# Binding the strands and acidic helix of a DUF3168 protein

The surface that this minibinder covers on its target, a DUF3168 domain-containing protein from Bacillales, runs from strands bearing aromatic side chains to a short helical stretch rich in acidic ones. The structures and binding effects described here are model predictions, and experiments might show something different.

Target sequence: MRDMVEFVTSSLSNTGVIVSFQSLPTGMIPPNQYITFLEYFSDADLEAADEEITTERLIQANVWSKGNYSTLVNAVRKTLEQAGFERISEYDAPYTDGDSHFNKVLRFRFIDEY

Starting binder, 82 residues: SRARMEENKAKLRALTPAERERVLELAQQMMRSFTGEQLLALKEMTNDEVDAVVQKRGRRMGYTSDQIDVIVLLFQRMFAKN

Backbone model:
Amino acid sequence: MRDMVEFVTSSLSNTGVIVSFQSLPTGMIPPNQYITFLEYFSDADLEAADEEITTERLIQANVWSKGNYSTLVNAVRKTLEQAGFERISEYDAPYTDGDSHFNKVLRFRFIDEY
Amino acid sequence: SRARMEENKAKLRALTPAERERVLELAQQMMRSFTGEQLLALKEMTNDEVDAVVQKRGRRMGYTSDQIDVIVLLFQRMFAKN
């Protein structure tokens, strides 16, 4: 199975911002814009766990920005699609009191090969 | 550990649709409870080591033993070193 952490990090390296798995490293002051990503589970993962078959891999990317993020979001979308990811959805996470960054959520599917 | 994995697969097969949906929700909650560094460390672990980590975290989070055993399969598949 492909190392999705390495794959997504490498794929997004050309965006020019920090790309971090799950969250920024402990103690880092959040920059003006950055990307985090994580892998998440679906029913397909339960089926694959039983039958030991190849299945889709699901990635969530979060674009964090103190200001306008449309250019960075477009770059993330384009870059991951060019790397073979299929975009499932995008939405703005709620912005609440105390938040320092806007958070755009993008979700992708990748069909993993052995 | 192979016999243990087959026991866990039997527990997975026994789940109702509602129980499967719940286990996925709990697995996602557990995933979010780890730091990125902790998850990367799982990638260097064997299936038995991942099993032990998931068991400890699941007990701390109050999950049932059957729920934890199925979640072990998910984490082993996603992270454990083959």
């Amino acid at each position: 199975m492909r190392d999705m952490v390495e794959f997504v990090t490498s794929s997004l390296s050309n965006t020019g911002v920090i790309v971090s798995f799950q969250s920024l490293p402990t103690g880092m002051i959040p920059p003006n814009q950055y990307i985090t990503f994580l892998e998440y589970f679906s029913d397909a993962d339960l089926e694959a766990a039983d039958e030991e078959i190849t299945t889709e891999r699901l990635i969530q990317a979060n674009v964090w920005s103190k200001g306008n993020y449309s250019t960075l979001v477009n770059a993330v979308r384009k870059t991951l699609e060019q790397a073979g990811f299929e975009r499932i959805s995008e939405y703005d996470a709620p912005y609440t009191d105390g938040d320092s960054h806007f958070n755009k959520v993008l979700r992708f599917r990748f069909i993993d090969e052995y | 550990s192979r016999a243990r994995m087959e026991e866990n697969k039997a527990k997975l097969r026994a789940l109702t649709p509602a129980e499967r949906e719940r286990v996925l929700e709990l697995a996602q909650q557990m995933m979010r409870s780890f730091t990125g560094e902790q998850l990367l460390a799982l990638k260097e672990m064997t299936n038995d080591e991942v099993d032990a980590v998931v068991q400890k975290r699941g007990r701390r989070m109050g999950y049932t033993s059957d729920q934890i055993d199925v979640i072990v399969l998910l984490f082993q598949r996603m992270f454990a070193k083959n």

In the middle of the site, target F41 is surrounded by L24, A27 and M31 from the binder's helix 2 and by L74, F75 and M78 from its helix 5. On one side, binder helix 1 meets target L46 and D50. On the other, binder helix 3 lies against target V5 and F21.

Each design is made from the template, meaning the best design so far, and compared with it. Target residues are always marked as such, and all others belong to the binder.

## Around target F21, F41 and L46

The first design combines R32->S in helix 2 with G36->L in helix 3. R32 sits near another positive charge, target R107, while G36 only grazes target F21, Q22 and S23. The pair is predicted to be neutral, and the template stays. S32 makes little contact and L36 rests on target F21, but L40 leaves that ring and the backbones of M31 and F34 lose their hydrogen bonds to target Q22. Gains and losses may cancel.

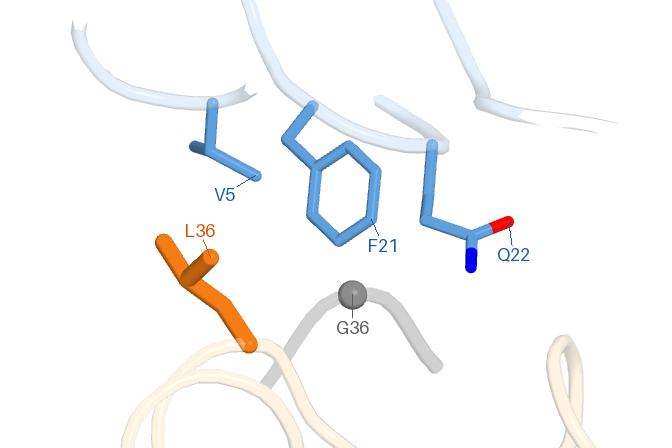
G36->L, with the old residue in gray, the new one in orange and target V5, F21 and Q22 in blue. Dashes in these pictures mark polar contacts in a single prediction; the description keeps to bonds found in a majority of the models.

In helix 5, M78->N replaces a methionine that lies against target E39 and F41. Predicted affinity decreases. The binder cannot be placed reliably, so its new contacts are unknown, but a short polar amide probably covers the aromatic ring less well than methionine does.

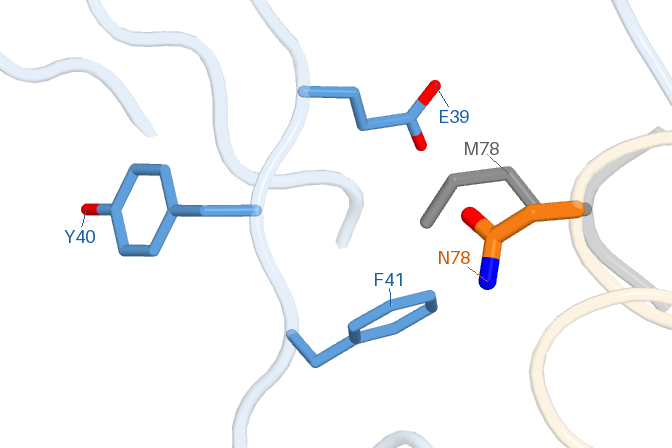
M78->N, overlaid on the template's pose, with target E39, Y40 and F41.

Next, R20->L alters a helix 2 arginine that touches target L46, and G36->V adds a side chain near target F21. Together they are predicted to be strongly deleterious, and no dependable binding pose emerges. Losing a positive charge beside the acidic helix could be responsible, as could the poor fit of β-branched valine in a helix.

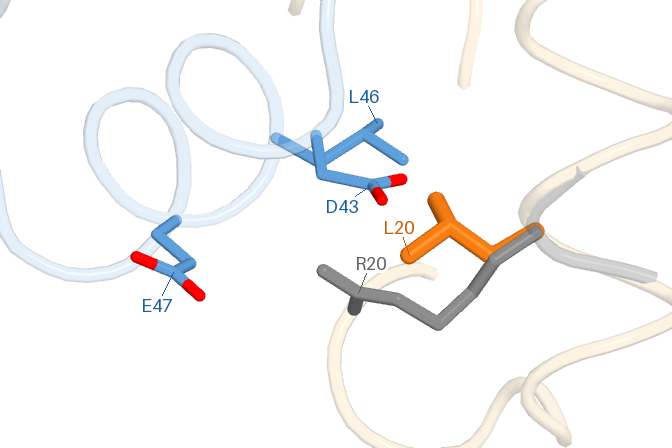
R20->L, overlaid on the template's pose, with target D43, L46 and E47.

Another design joins K9->N with Q28->L. K9 contacts target D50 and forms a salt bridge with target E52, while Q28 lies against target Y40 and hydrogen-bonds to the backbone of target F41. Predicted affinity decreases sharply, leaving the binder's position uncertain. Asparagine cannot make the salt bridge and leucine's side chain cannot make the hydrogen bond, so either loss may contribute.

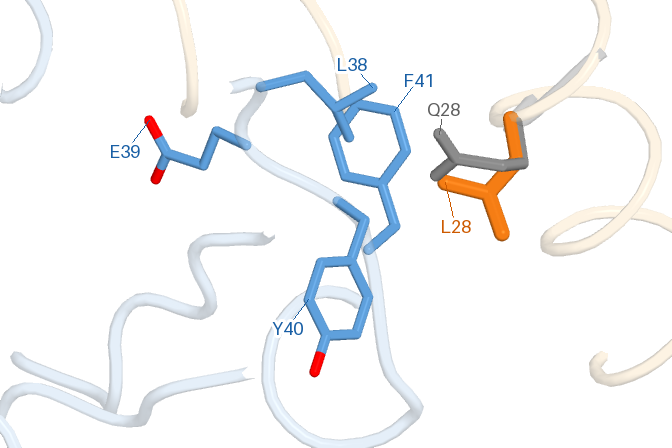
Q28->L, overlaid on the template's pose, with target L38, E39, Y40 and F41.

L39->Y puts an aromatic ring in helix 3, where leucine meets target F21. This change is predicted to be deleterious. The tyrosine reaches target V5 as well as target F21, so the contacts do not explain the result. Touching more of the target does not guarantee a better fit.

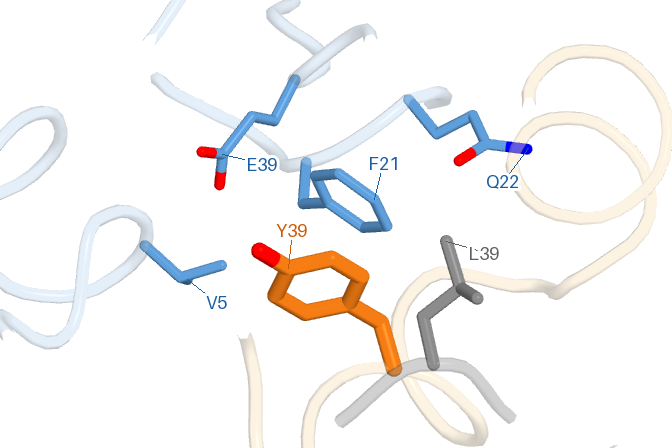
L39->Y beside target V5, F21, Q22 and E39.

R20->W and Q28->I make helix 2 more hydrophobic, replacing the arginine on target L46 and the glutamine bonded to the backbone of target F41. A large decrease in predicted affinity follows. There is no trustworthy pose to inspect, though both changes remove polar groups that plausibly suit the nearby acids and exposed backbone.

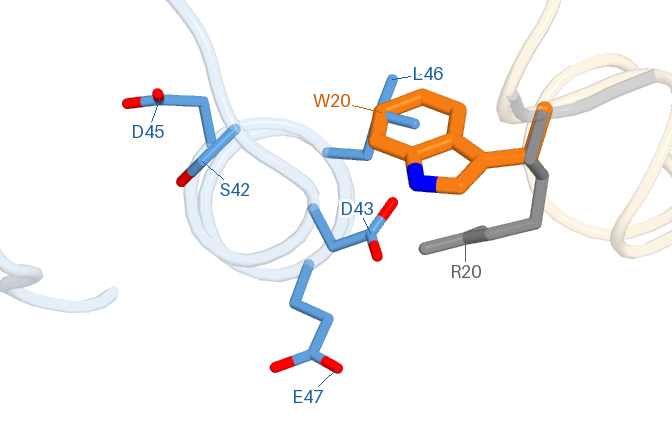
R20->W, overlaid on the template's pose, with target S42, D43, D45, L46 and E47.

## Along the target's strands

R32->D, made alone, reverses the charge that sits near target R107. Predicted affinity increases, and this design becomes the template. D32 only brushes target Q22, so the likely gain is electrostatic, with repulsion from target R107 relieved. Serine also removes the positive charge, which suggests either that the negative charge adds something or that G36->L masks a benefit in the first design.

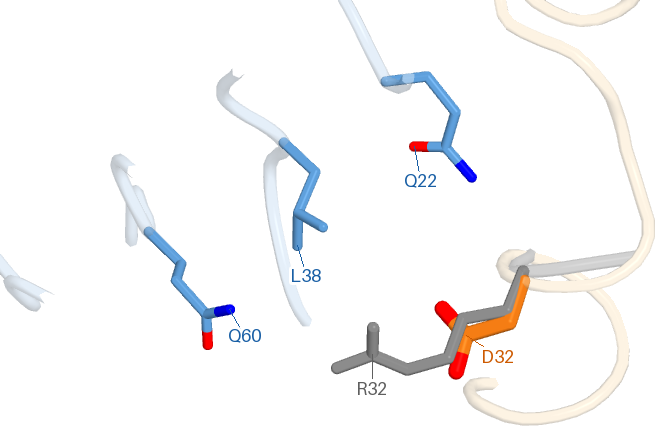
R32->D with target Q22, L38 and Q60.

F75->D exchanges a helix 5 phenylalanine, which sits against target F41, for a small acid. It is predicted to be highly deleterious, and the complex can no longer be modelled with confidence. The change probably both removes a ring-to-ring contact and forces a charge into nonpolar surroundings, where shedding water is costly.

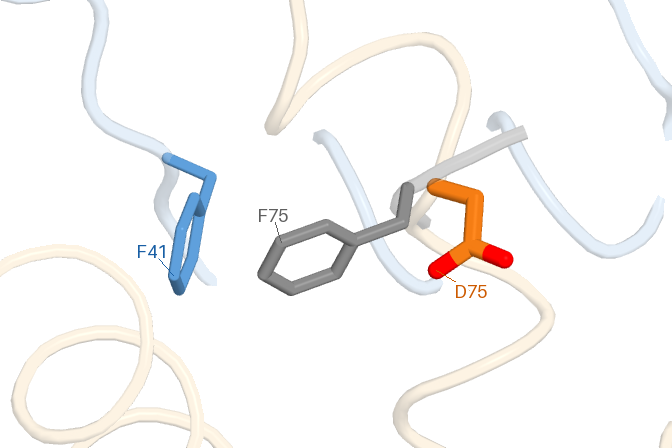
F75->D with target F41.

Q28->L now appears by itself, at the glutamine that touches target Y40 and bonds to the backbone of target F41. Predicted affinity decreases. Leucine makes only glancing contact with those residues and has no side-chain hydrogen bond to offer, suggesting that this position needs a polar group able to reach the target's main chain.

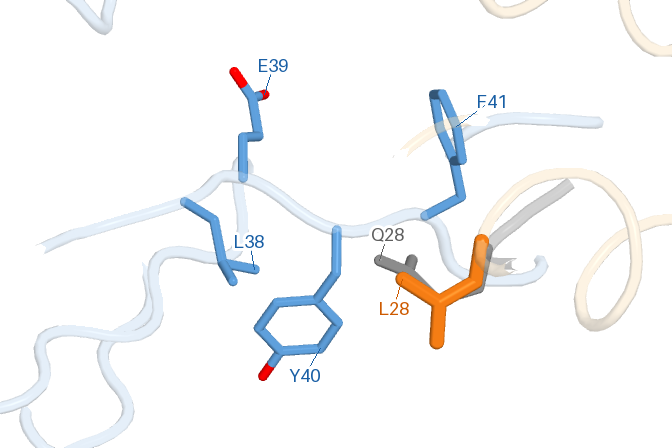
Q28->L beside target L38, E39, Y40 and F41.

The following design pairs L24->I with M31->N. L24 spans target F41, S42, D43 and L46, while M31 touches target F41 and bonds through its backbone to target Q22. The combination is predicted to be beneficial, and both changes enter the template. These contacts all persist, and N31 adds a hydrogen bond to the backbone of target E39. That bond is a plausible source of the gain, although isoleucine's shape could also help.

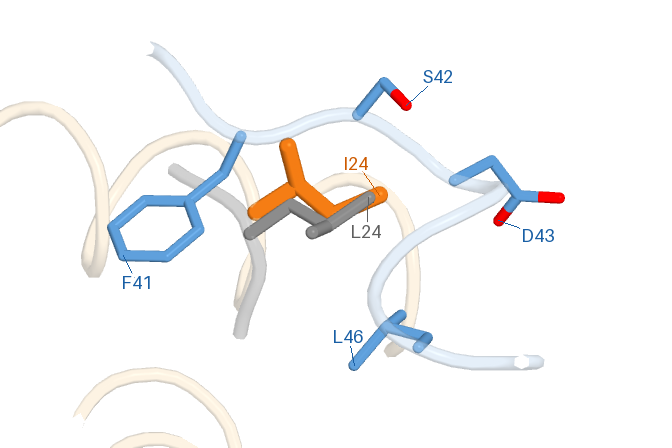
L24->I among target F41, S42, D43 and L46.

R20->N comes with the reversal N31->M. In this template R20 forms a salt bridge with target D43 besides touching target L46, and N31 bonds to target Q22 and E39. Predicted affinity decreases greatly. N20 and M31 still touch target L46 and F41 respectively, but those polar links vanish, as does the salt bridge from K9 to target E52. The lost links probably matter, though the cost cannot be divided between the changes.

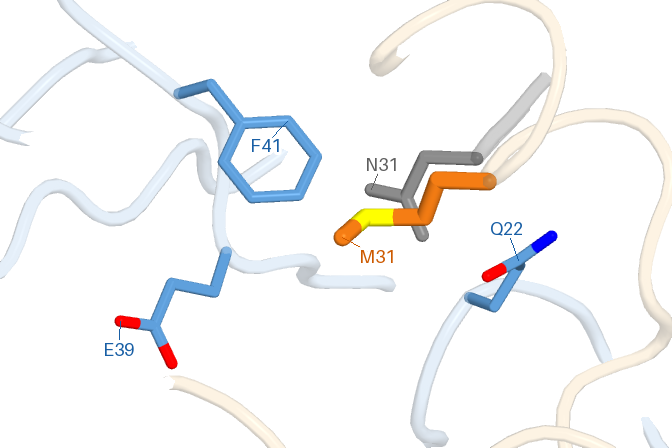
N31->M with target Q22, E39 and F41.

N31->I replaces the same hydrogen-bonding asparagine, this time alongside G36->Q at the glycine that skims target F21, Q22 and S23. Predicted affinity is essentially unchanged, so the template is retained. I31 keeps only the contact with target F41, whereas Q36 hydrogen-bonds to target S20 and to the backbone of target F21 and S23. Farther off, R2 gains a salt bridge with target E52. The new bonds may compensate for those lost at position 31.

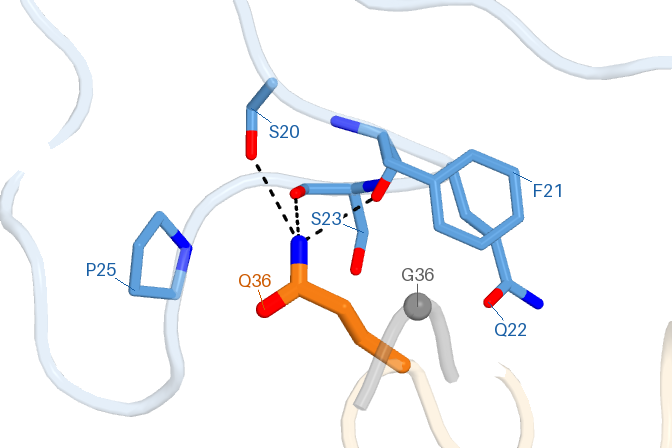
G36->Q with target S20, F21, Q22, S23 and P25.

## From target F41 to the acidic helix

M78->F offers a ring in place of the methionine on target E39 and F41. The change is predicted to be deleterious. F78 keeps both neighbors and adds target D45, so lost contact is not the explanation. Since asparagine also fares poorly here, the site may prefer a side chain that is both nonpolar and flexible.

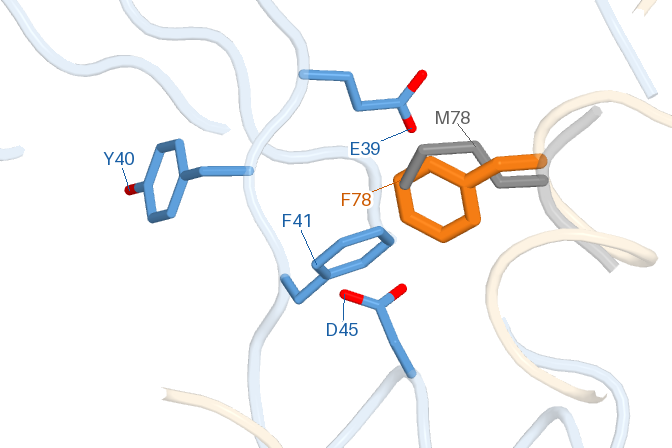
M78->F beside target E39, Y40, F41 and D45.

Two leucines change in L12->M and L74->F. L12 lies against target L46 and D50, and L74 against target F41, D45 and L46. Predicted affinity decreases for the pair. Both replacements keep the same partners, and Q28 gains contact with target F41, so the contacts give no clear cause. Crowding by the larger ring is one possibility.

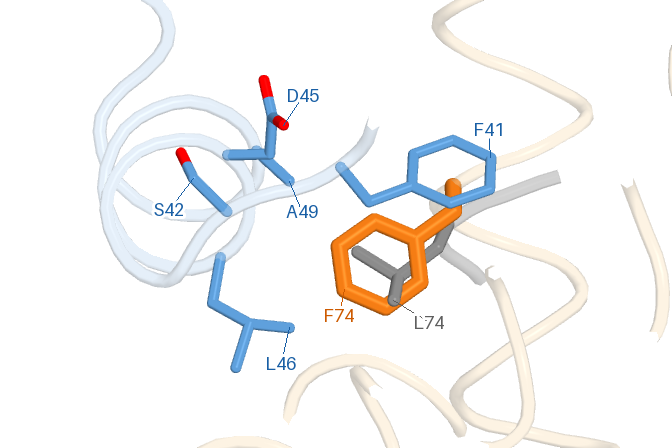
L74->F among target F41, S42, D45, L46 and A49.

L12->K places a charge at the leucine next to target L46 and D50, while Q28->N shortens the amide that meets target Y40 and F41. Predicted affinity increases greatly, and both changes are carried forward. K12 preserves leucine's contacts while adding a salt bridge with target D50 and a hydrogen bond to the backbone of target L46. N28 keeps the bond to the backbone of target F41 and now leans on that residue instead of target Y40. Either change, or both, could account for the gain, which comes even though K9 loses its salt bridge.

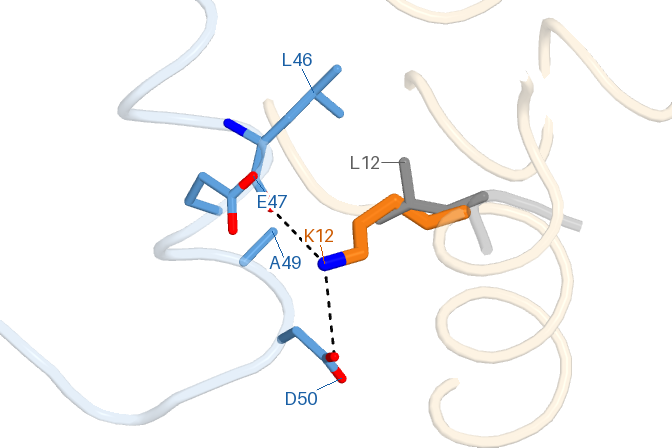
L12->K with target L46, E47, A49 and D50.

## The rings of target Y40, F41 and F21

N28->Y introduces a much larger side chain where asparagine holds the backbone of target F41. It is predicted to be strongly deleterious. Y28 touches target Y40 and hydrogen-bonds to target Q60, but gives up the backbone bond. N31 also loses contact with target F41, and K43 its salt bridge with target D3, hinting that the ring disturbs how the whole binder sits.

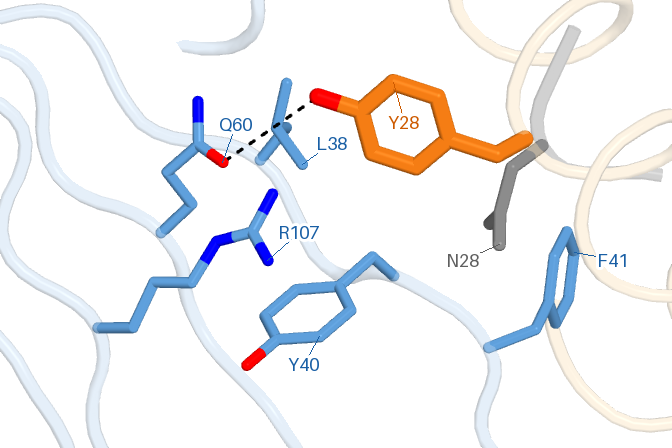
N28->Y with target L38, Y40, F41, Q60 and R107.

A27->L and F75->M alter residues that approach target F41 from different helices, enlarging one and removing the ring from the other. Predicted affinity decreases steeply, and the binder has no well-defined placement. Both replacements are hydrophobic, so shape is the likelier problem: leucine may crowd the target's ring, or methionine may cover it poorly.

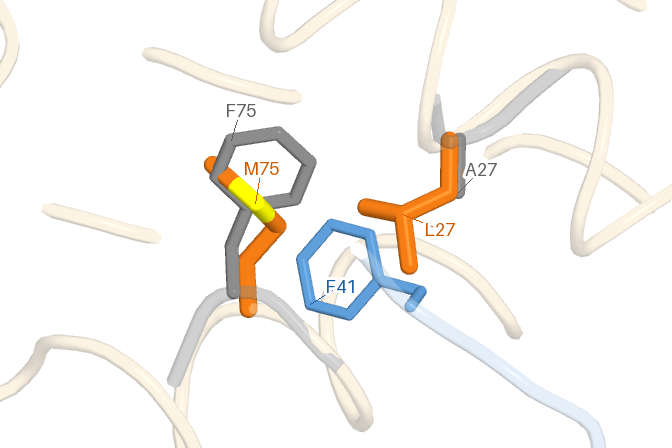
A27->L and F75->M, overlaid on the template's pose, with target F41.

L39->Y is also combined with L73->V. In this template L39 rests on target F21 and Q22, and L73 scarcely reaches target A49. The design is predicted to be severely deleterious. Y39 retains only target F21, and V73 makes no consistent contact. Among other shifts, R20 loses its salt bridge with target D43 and N31 leaves target F41. Tyrosine's earlier result makes it a suspect, but valine may add to the cost by weakening helix 5.

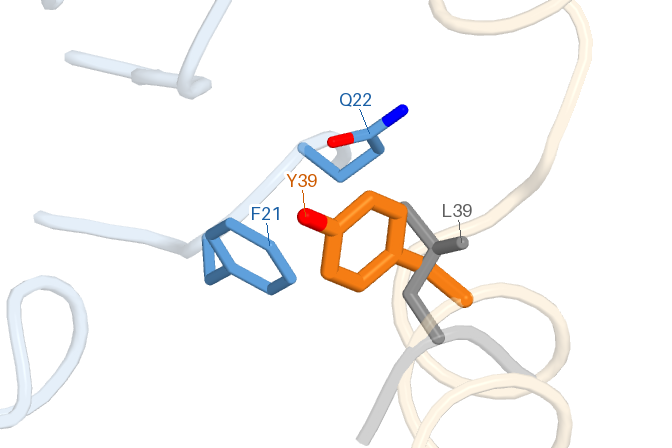
L39->Y beside target F21 and Q22.

## The interface as a whole

The best design overall carries L12->K, L24->I, Q28->N, M31->N and R32->D, and its predicted affinity is far higher than that of the starting binder.

Final binder sequence: SRARMEENKAKKRALTPAERERVIELANQMNDSFTGEQLLALKEMTNDEVDAVVQKRGRRMGYTSDQIDVIVLLFQRMFAKN

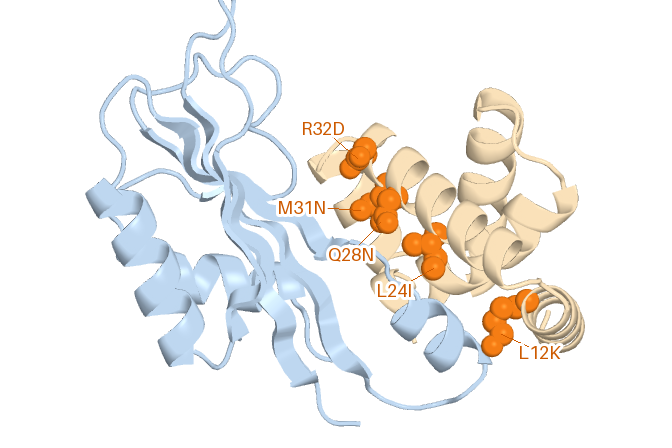
The final complex, with the target in pale blue, the binder in pale orange and the side chains that differ from the start as orange spheres.

Around target F41 and L46, the predictions favor a closely fitted nonpolar surface made of I24, A27, L74, F75 and M78, with L39 and L40 covering target F21 nearby. They disfavor the short polar replacements tried at 75 and 78, and also added aromatic bulk at 39, at 78 and possibly at 74.

Along the backbone of target E39 and F41, they favor small amides at 31 and 28. The case is clearest at 28, where leucine and tyrosine each lower predicted affinity alone, whereas isoleucine at 31 is tolerated alongside Q36.

Across the site, they favor complementary charge: K12 and R13 toward target D50, R20 toward target D43 and E47, R77 toward target D45, K43 toward target D3, and aspartate over arginine at 32, near target R107. Several of these pairings are never tested, and R20 is replaced only alongside other changes, though always with a large predicted loss. On this evidence, a binder should avoid giving up positive charge along the acidic helix or trading hydrogen bonds to the target's backbone for bulk.